A threonine near the start of a helix, flanked by serines and followed by exposed nonpolar side chains, marked the site on this target, a DUF5666 domain-containing protein from unclassified Acidobacteriota. The binder was a three-helix, 69-residue minibinder.

Target sequence: MKLRRSVVASLLTLMVLLPMSSQVGFAHHSRAHYGTEESTTKGVVVEYKWRNPHVYVVWAVKDETGKATQWVGEMASLTSMIADGMRKDSLKMGDEITVIAFPSKNAGSSEALIKKITKADGTVVVDNSRVPNIRQP

Starting binder: MYEEMVNLIVELMLKDPEFKKRIFKAYKVIADYLDEKAFKTGDEKWTRRYNFFESFMQDVFLKVLDLEQ

Predicted complex (target, then binder):
Amino acid sequence: MKLRRSVVASLLTLMVLLPMSSQVGFAHHSRAHYGTEESTTKGVVVEYKWRNPHVYVVWAVKDETGKATQWVGEMASLTSMIADGMRKDSLKMGDEITVIAFPSKNAGSSEALIKKITKADGTVVVDNSRVPNIRQP
Amino acid sequence: MYEEMVNLIVELMLKDPEFKKRIFKAYKVIADYLDEKAFKTGDEKWTRRYNFFESFMQDVFLKVLDLEQ
Repeated sequence: MKLRRSVVASLLTLMVLLPMSSQVGFAHHSRAHYGTEESTTKGVVVEYKWRNPHVYVVWAVKDETGKATQWVGEMASLTSMIADGMRKDSLKMGDEITVIAFPSKNAGSSEALIKKITKADGTVVVDNSRVPNIRQP
Repeated sequence: MYEEMVNLIVELMLKDPEFKKRIFKAYKVIADYLDEKAFKTGDEKWTRRYNFFESFMQDVFLKVLDLEQ
């Protein structure tokens, strides 16, 4: 018997409604560490960590004086990033990127929650503006 | 039953690119819903539902990507 799209929709619905015994809870602390104002930076990828529970991007930004700051950008899970079109090879060391992110509330830190990444050639690596999952503390 | 459900969705996503796009979109909507309910209510049942759904869809998506190579 051929599989139908309605069967898949029913299976997904049932998974949401089924009782589950999984005990691992994730606190919402990642959003609580970040502000609500966007920051835009331009820099060079230092590291691209394609793994769970969060994808991370590290990029170096030089200011007008030549001083370099390394930013660590948090993203969502592999599953979420795949759904947004990111892949293991979407970024590599040396890529020039523009990052729109929400910096940490800790004024001394160079940590941020990434919203959008664009490469120098205009390629949009990820754009999280269509499905908001950033919450206020 | 878990693996059978995973393989069913994987098979459909590999055969139908438009269905694949719909599944990616449905994942985002459902995941956001479960996460929002967990945050707003503080009830651990929503966190458990979110974690199960996330793990299940992760298995699906990683298998699709692996088989597409």

All structures and binding effects here came from computation, and none was measured. Each mutant was built on and compared with the reference, meaning the best design so far, initially the starting binder. Target residues are labelled as such; all others are the binder's.

## Mutant 1

E11G+D16G+D32S+F61H was expected to weaken the complex greatly. No reliable pose emerged. In the reference, D16 formed a salt bridge with target R5, and F61, in helix 3, lay against target T79 and I82. A more polar ring and two flexible glycines could each have contributed.

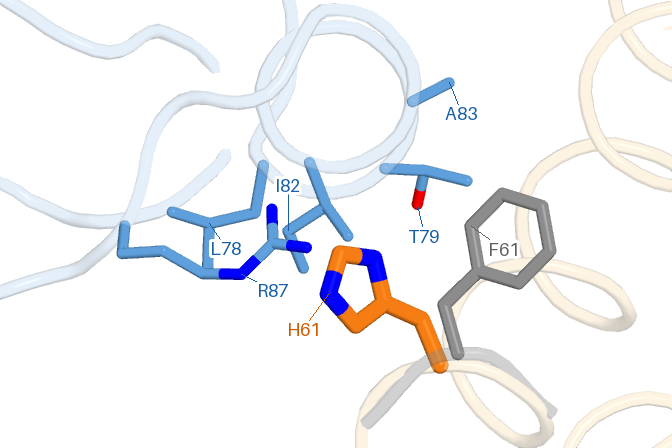
F61H laid onto the earlier pose near target T79 and I82, with the old side chain gray, the new one orange and target residues blue. The close-ups each come from a single predicted structure, whose polar contacts are dashed; only those that persist from model to model count as bonds in the text.

## Mutant 2

After F19I+F24I+Y27F+A38L, the binder showed a large predicted loss in affinity. Its placement became uncertain. In helix 2, F24 had covered target I82 and A83, while Y27 had hydrogen-bonded to the target S80 backbone. Losing a ring and a hydroxyl there may have loosened the fit.

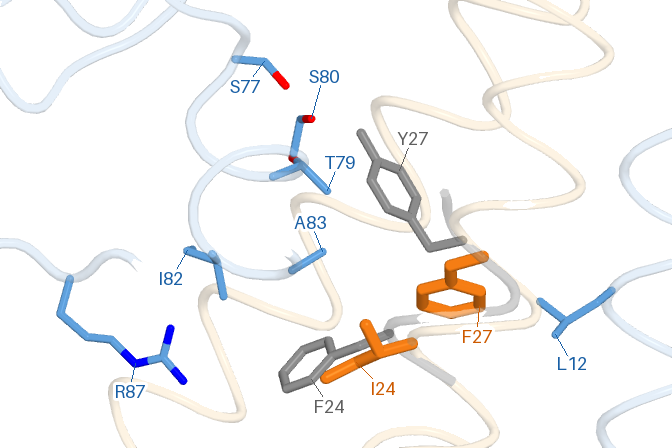
Y27F and F24I laid onto the earlier pose near target S80, I82 and A83.

## Mutant 3

R49K+F56W+F61L+L65E greatly worsened modelled binding, leaving no dependable pose. F56 had rested on target M15, and both F61 and L65 on target I82. A smaller side chain and a charge plausibly suited that nonpolar isoleucine poorly.

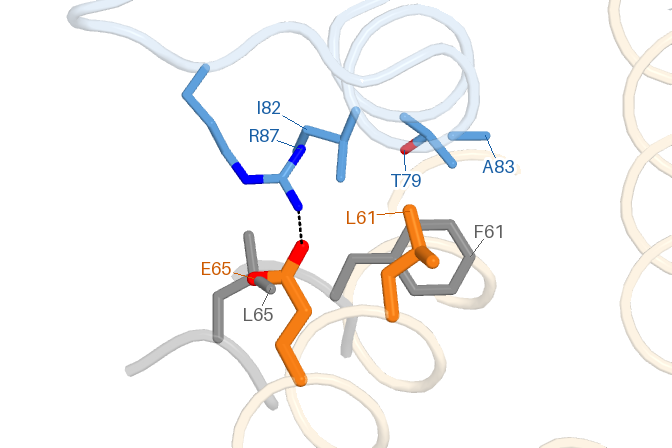
F61L and L65E with target T79, I82, A83 and R87.

## Mutant 4

The predicted effect of M5L+R22M+D32N+D35N on binding was about neutral, so the reference stayed. L5 still touched target L11 and M15. M22 replaced a like-charge approach to target R5 with packing, while N35 gave up the salt bridge to target R135. These changes may have cancelled.

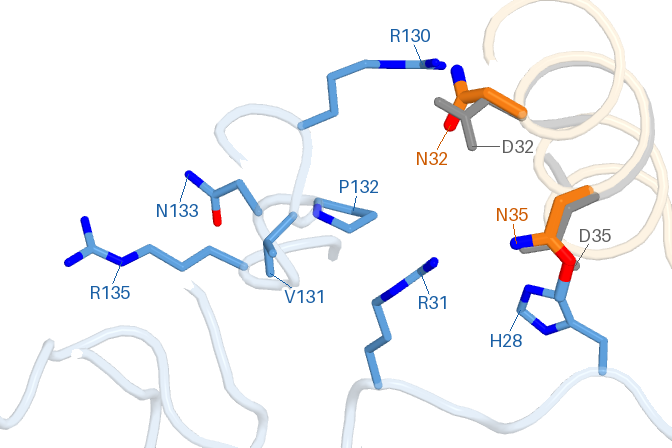
D35N and D32N near target P132, N133 and R135.

## Mutant 5

For E11A+D32N+D35G+F61P, the computed call was much weaker binding. No trustworthy pose remained. Proline removed the ring against target T79 and I82 and probably disrupted helix 3, while glycine removed the charge paired with target R135.

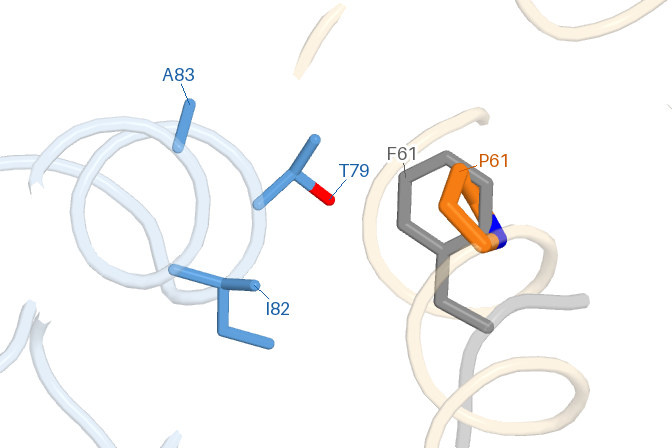
F61P with target T79, I82 and A83.

## Mutant 6

M5Q+I9E+F39L+F61M was a large predicted loss for binding. The binder could not be placed with confidence. Polar residues replaced helix 1 side chains that had touched target V8, L11 and M15, and the rings against target R135 and I82 were gone. Every mutant lacking F61 had lost its pose, though always with other substitutions present.

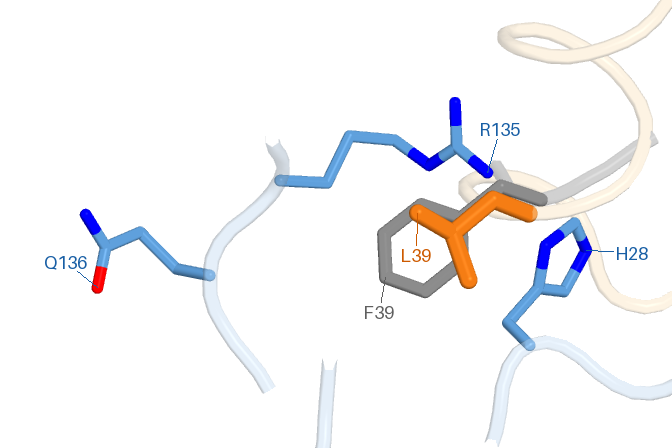
F39L laid onto the earlier pose near target H28, R135 and Q136.

## Mutant 7

R49Y+E54N was expected to weaken the complex. E54, in helix 3, had hydrogen-bonded to target S77 and T79, but N54 only grazed them, suggesting that a neutral amide held these hydroxyls less well than a carboxylate. Y49 found no lasting partner, and D35 lost its salt bridge.

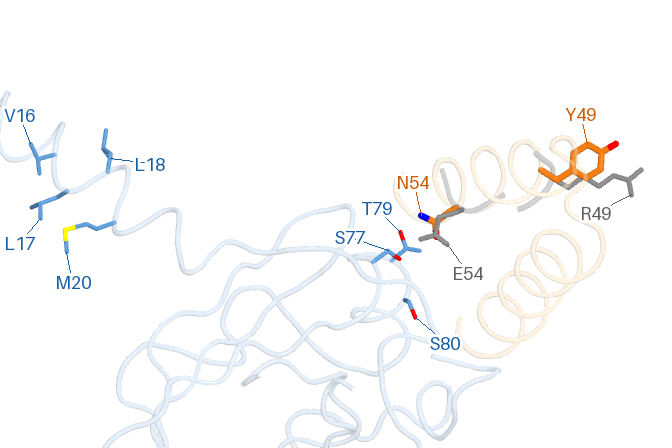
E54N and R49Y with target L18, S77 and T79.

## Mutant 8

After E36N+E54D, the binder showed a predicted gain in affinity, and both substitutions entered the reference. D54 kept the hydrogen bonds to target S77 and T79 and added a backbone hydrogen bond with the latter. The shorter acid probably let the helices sit closer. Position 36 merely shifted from brushing target R135 to brushing target N133.

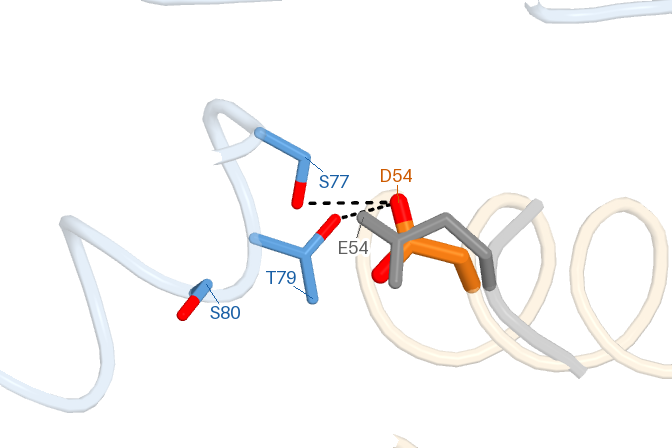
E54D with target S77, T79 and S80.

## Mutant 9

A38L+F39R worsened modelled binding. In helix 2, F39 had rested on target R135, whereas R39 lay against target R31, a like charge. L38 made no lasting contact, so nothing evident offset the probable repulsion.

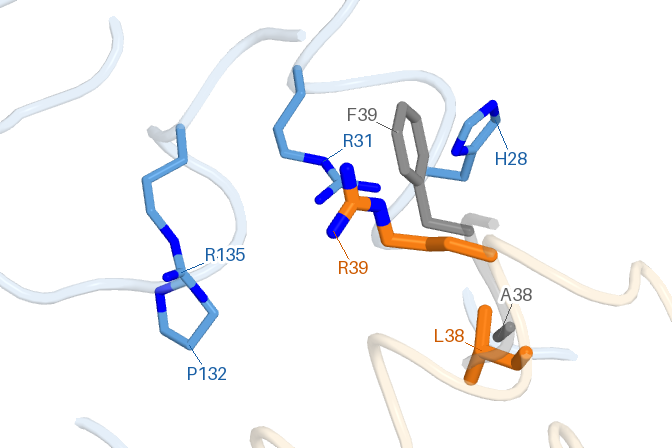
F39R and A38L near target H28, R31 and R135.

## Mutant 10

The predicted effect of F24Y+K28F+F39R+Q58G on binding was positive, and this mutant became the reference. F28 traded lysine's hydrogen bond to target S80 and salt bridge to target D84 for packing across target A83, D84 and P132. G58 lost a hydrogen bond to target N52 but made a backbone one with target T79. Y24 stayed on target A83, and D32 and D35 reached target I134. A closer fit may have outweighed R39's continued proximity to target R31.

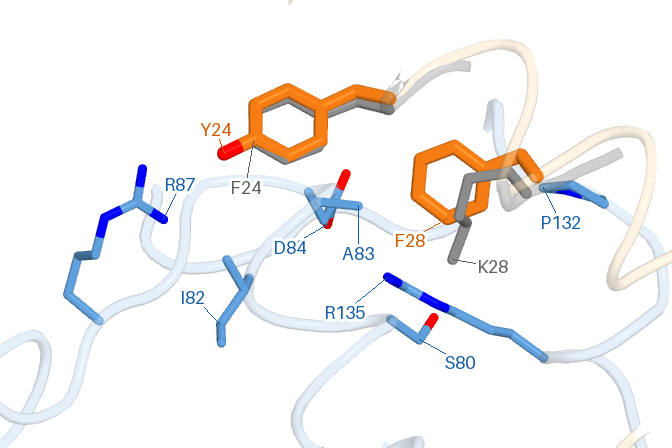
K28F and F24Y with target A83, D84 and P132.

## Mutant 11

For F19L+A38L+K40E+F52M, the computed call was improved binding, and all four were carried forward. L19 left target R5 and V8, while M52 kept target M20 but released target M15. L38 and E40 made little or no contact. Elsewhere, Y24 reached target I82 and R39 hydrogen-bonded to the target N133 backbone. The substituted residues' own contacts did not explain the gain.

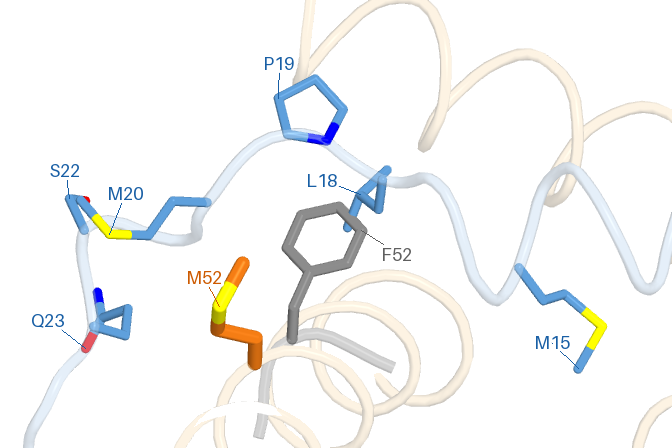
F52M with target M15, P19 and M20.

## Mutant 12

E18N+D54E was a large predicted loss for binding. E18 had scarcely touched the target, making position 54 the likelier cause. Glutamate kept the hydrogen bond to target S77 but lost target T79, as did the G58 backbone. R39 also lost hydrogen bonds to target N133 and Q136. One extra methylene apparently spoiled the spacing.

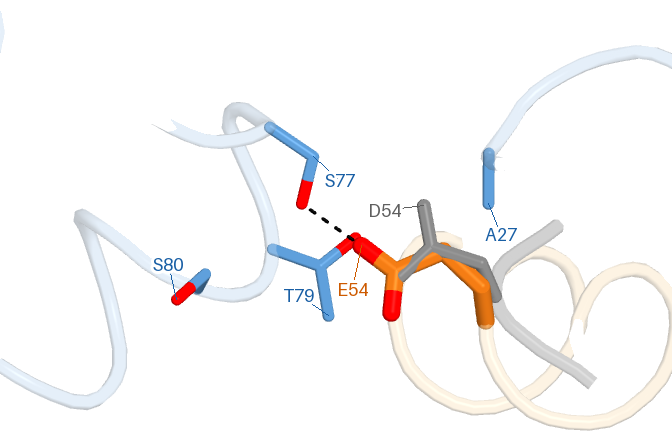
D54E with target S77, T79 and S80.

## Mutant 13

F28H+D35K+R39Y+M52F was expected to weaken the complex greatly. The pose shifted. The new histidine hydrogen-bonded to target D84 and R130 but abandoned target P132, I134 and R135. K35 lost aspartate's bonds to target H28 and R31, probably because its charge was reversed. Y39 only packed against target P137, and F52 regaining target M15 did not compensate.

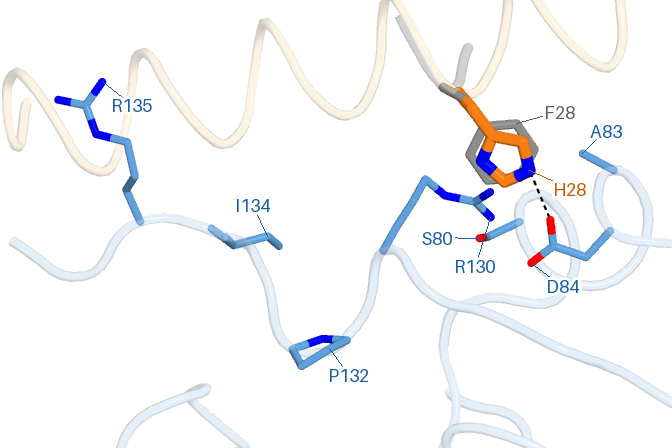
F28H with target D84, R130, P132 and I134.

## Mutant 14

After Y2H+F28Y+D35Y+L65E, the binder showed a large predicted loss in affinity. In a shifted pose, Y28 hydrogen-bonded to target S80 and D84 but left target P132 and I134. Y35 lost the salt bridge to target R31, and E65 exchanged packing on target I82 for a salt bridge to target R87. The new polar bonds seemingly could not replace what was lost.

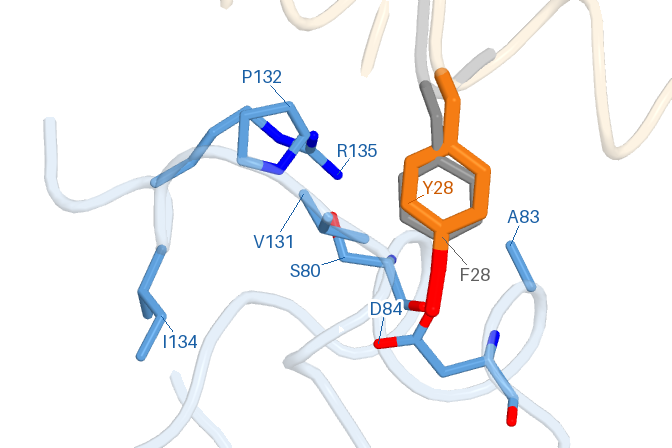
F28Y with target S80, D84, P132 and I134.

## Mutant 15

Y24L+F28N worsened modelled binding. L24 kept target A83 but lost target I82. N28 touched target P132 and hydrogen-bonded to target R135, yet no longer covered target A83, D84 or I134. Both smaller side chains probably buried less surface than the rings had.

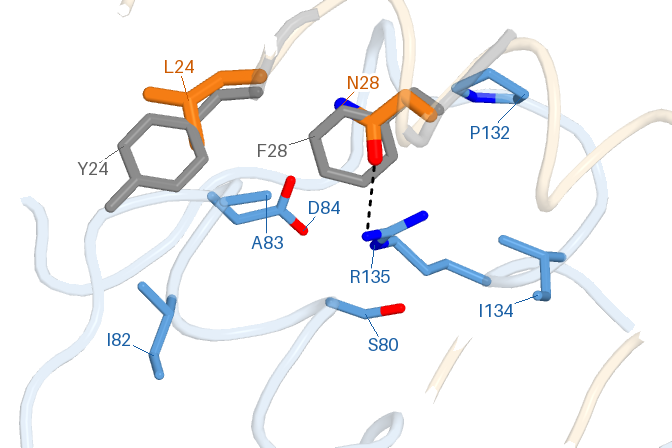
F28N and Y24L with target I82, A83, P132 and R135.

## Mutant 16

The predicted effect of L38Y+Y50I+M52V+F53M on binding was strongly negative. The binder moved, with I50 losing tyrosine's contact with target H28 and V52 switching from target M20 to P19. M53 kept target M15, and Y38 had no steady partner. Short, branched side chains may have reached these loops poorly and destabilized helix 3.

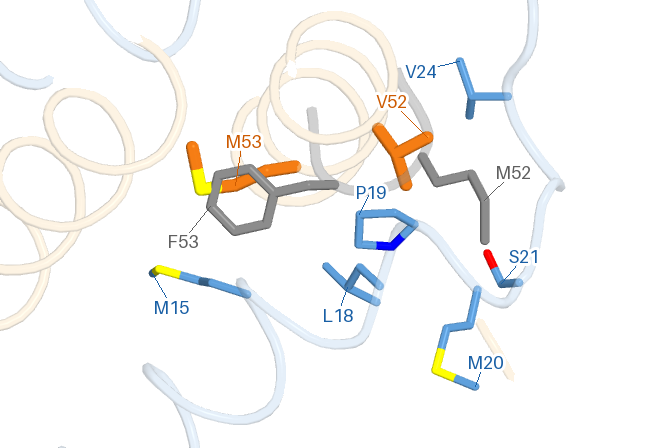
M52V and F53M with target M15, P19 and M20.

## Mutant 17

For L12M+R22K+D35N+D54H, the computed call was much weaker binding. In an altered pose, H54 kept target S77 but lost its hydrogen bonds to target T79, and N35 let go of target H28, R31 and I134. M12 reached target V8, while K22 approached the like charge of target R5. D35N had been tolerated in mutant 4, but that was before the aspartate engaged target H28 and R31.

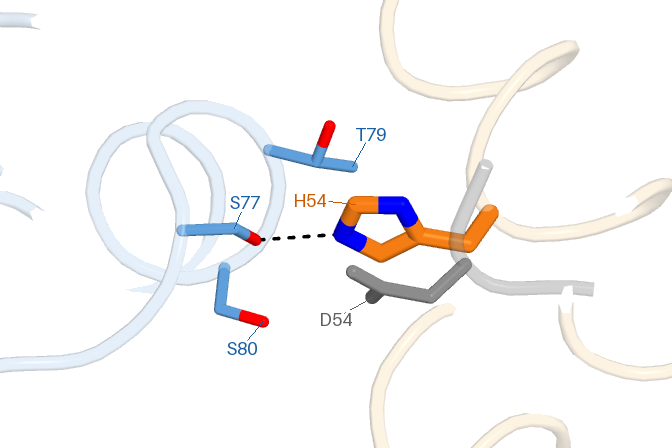
D54H with target S77, T79 and S80.

## Mutant 18

Y24K+F28L+M52F+L65P was a large predicted loss for binding. The pose changed, and K24, L28 and P65 all lacked steady contacts, while F52 moved from target M20 to M15. Stripping the nonpolar cover from target I82 and A83 was a likely cause, perhaps compounded by proline distorting helix 3.

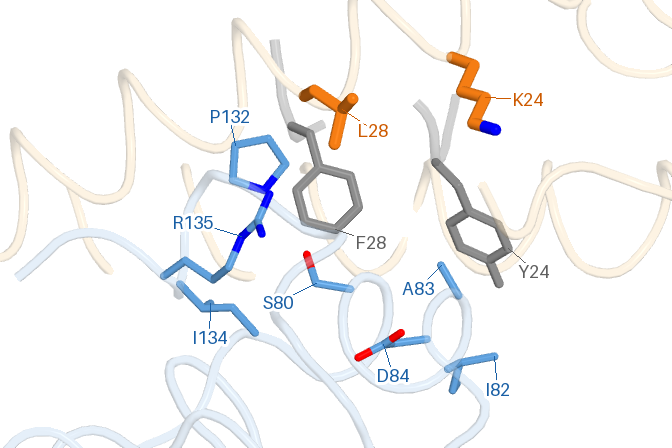
F28L and Y24K with target I82, A83, P132 and I134.

## The resulting design

Mutant 11 was the best overall, with a confidently modelled interface and far better predicted binding than the start. It carried F19L+F24Y+K28F+E36N+A38L+F39R+K40E+F52M+E54D+Q58G.

Final binder: MYEEMVNLIVELMLKDPELKKRIYKAYFVIADYLDNKLRETGDEKWTRRYNMFDSFMGDVFLKVLDLEQ

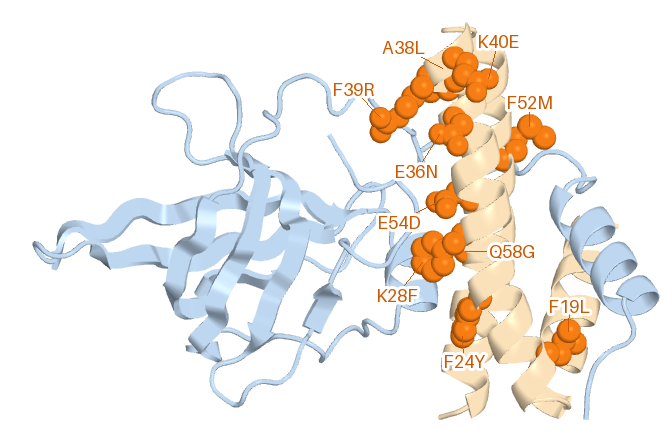
The whole final complex, with the target pale blue, the binder pale orange and side chains that differ from the start as orange spheres.

## What the target wanted

The predictions favored an interface carried by helices 2 and 3, though no substitution was tested alone. Target S77 and T79 were best met by a short acid, D54, with G58 allowing a close backbone approach. The nonpolar face around target I82 and A83 suited the rings of Y24, Y27 and F61, together with L65. Phenylalanine at 28 bridged that helix and the target's P132–R135 loop.

The favored design also paired an acid, D35, with target H28 and R31, and rested Y50 on target H28 and M52 on target M20. R39 hydrogen-bonded to the backbone of the target's C-terminal loop, but its value depended on context: like L38, it appeared in both losses and gains.

The predictions argued against longer or neutral residues at 54, smaller or more polar ones at 28, replacing F61, removing the acid at 35 once it was engaged, and placing charge or proline against target I82. New hydrogen bonds and salt bridges did not rescue mutants that gave up this fit.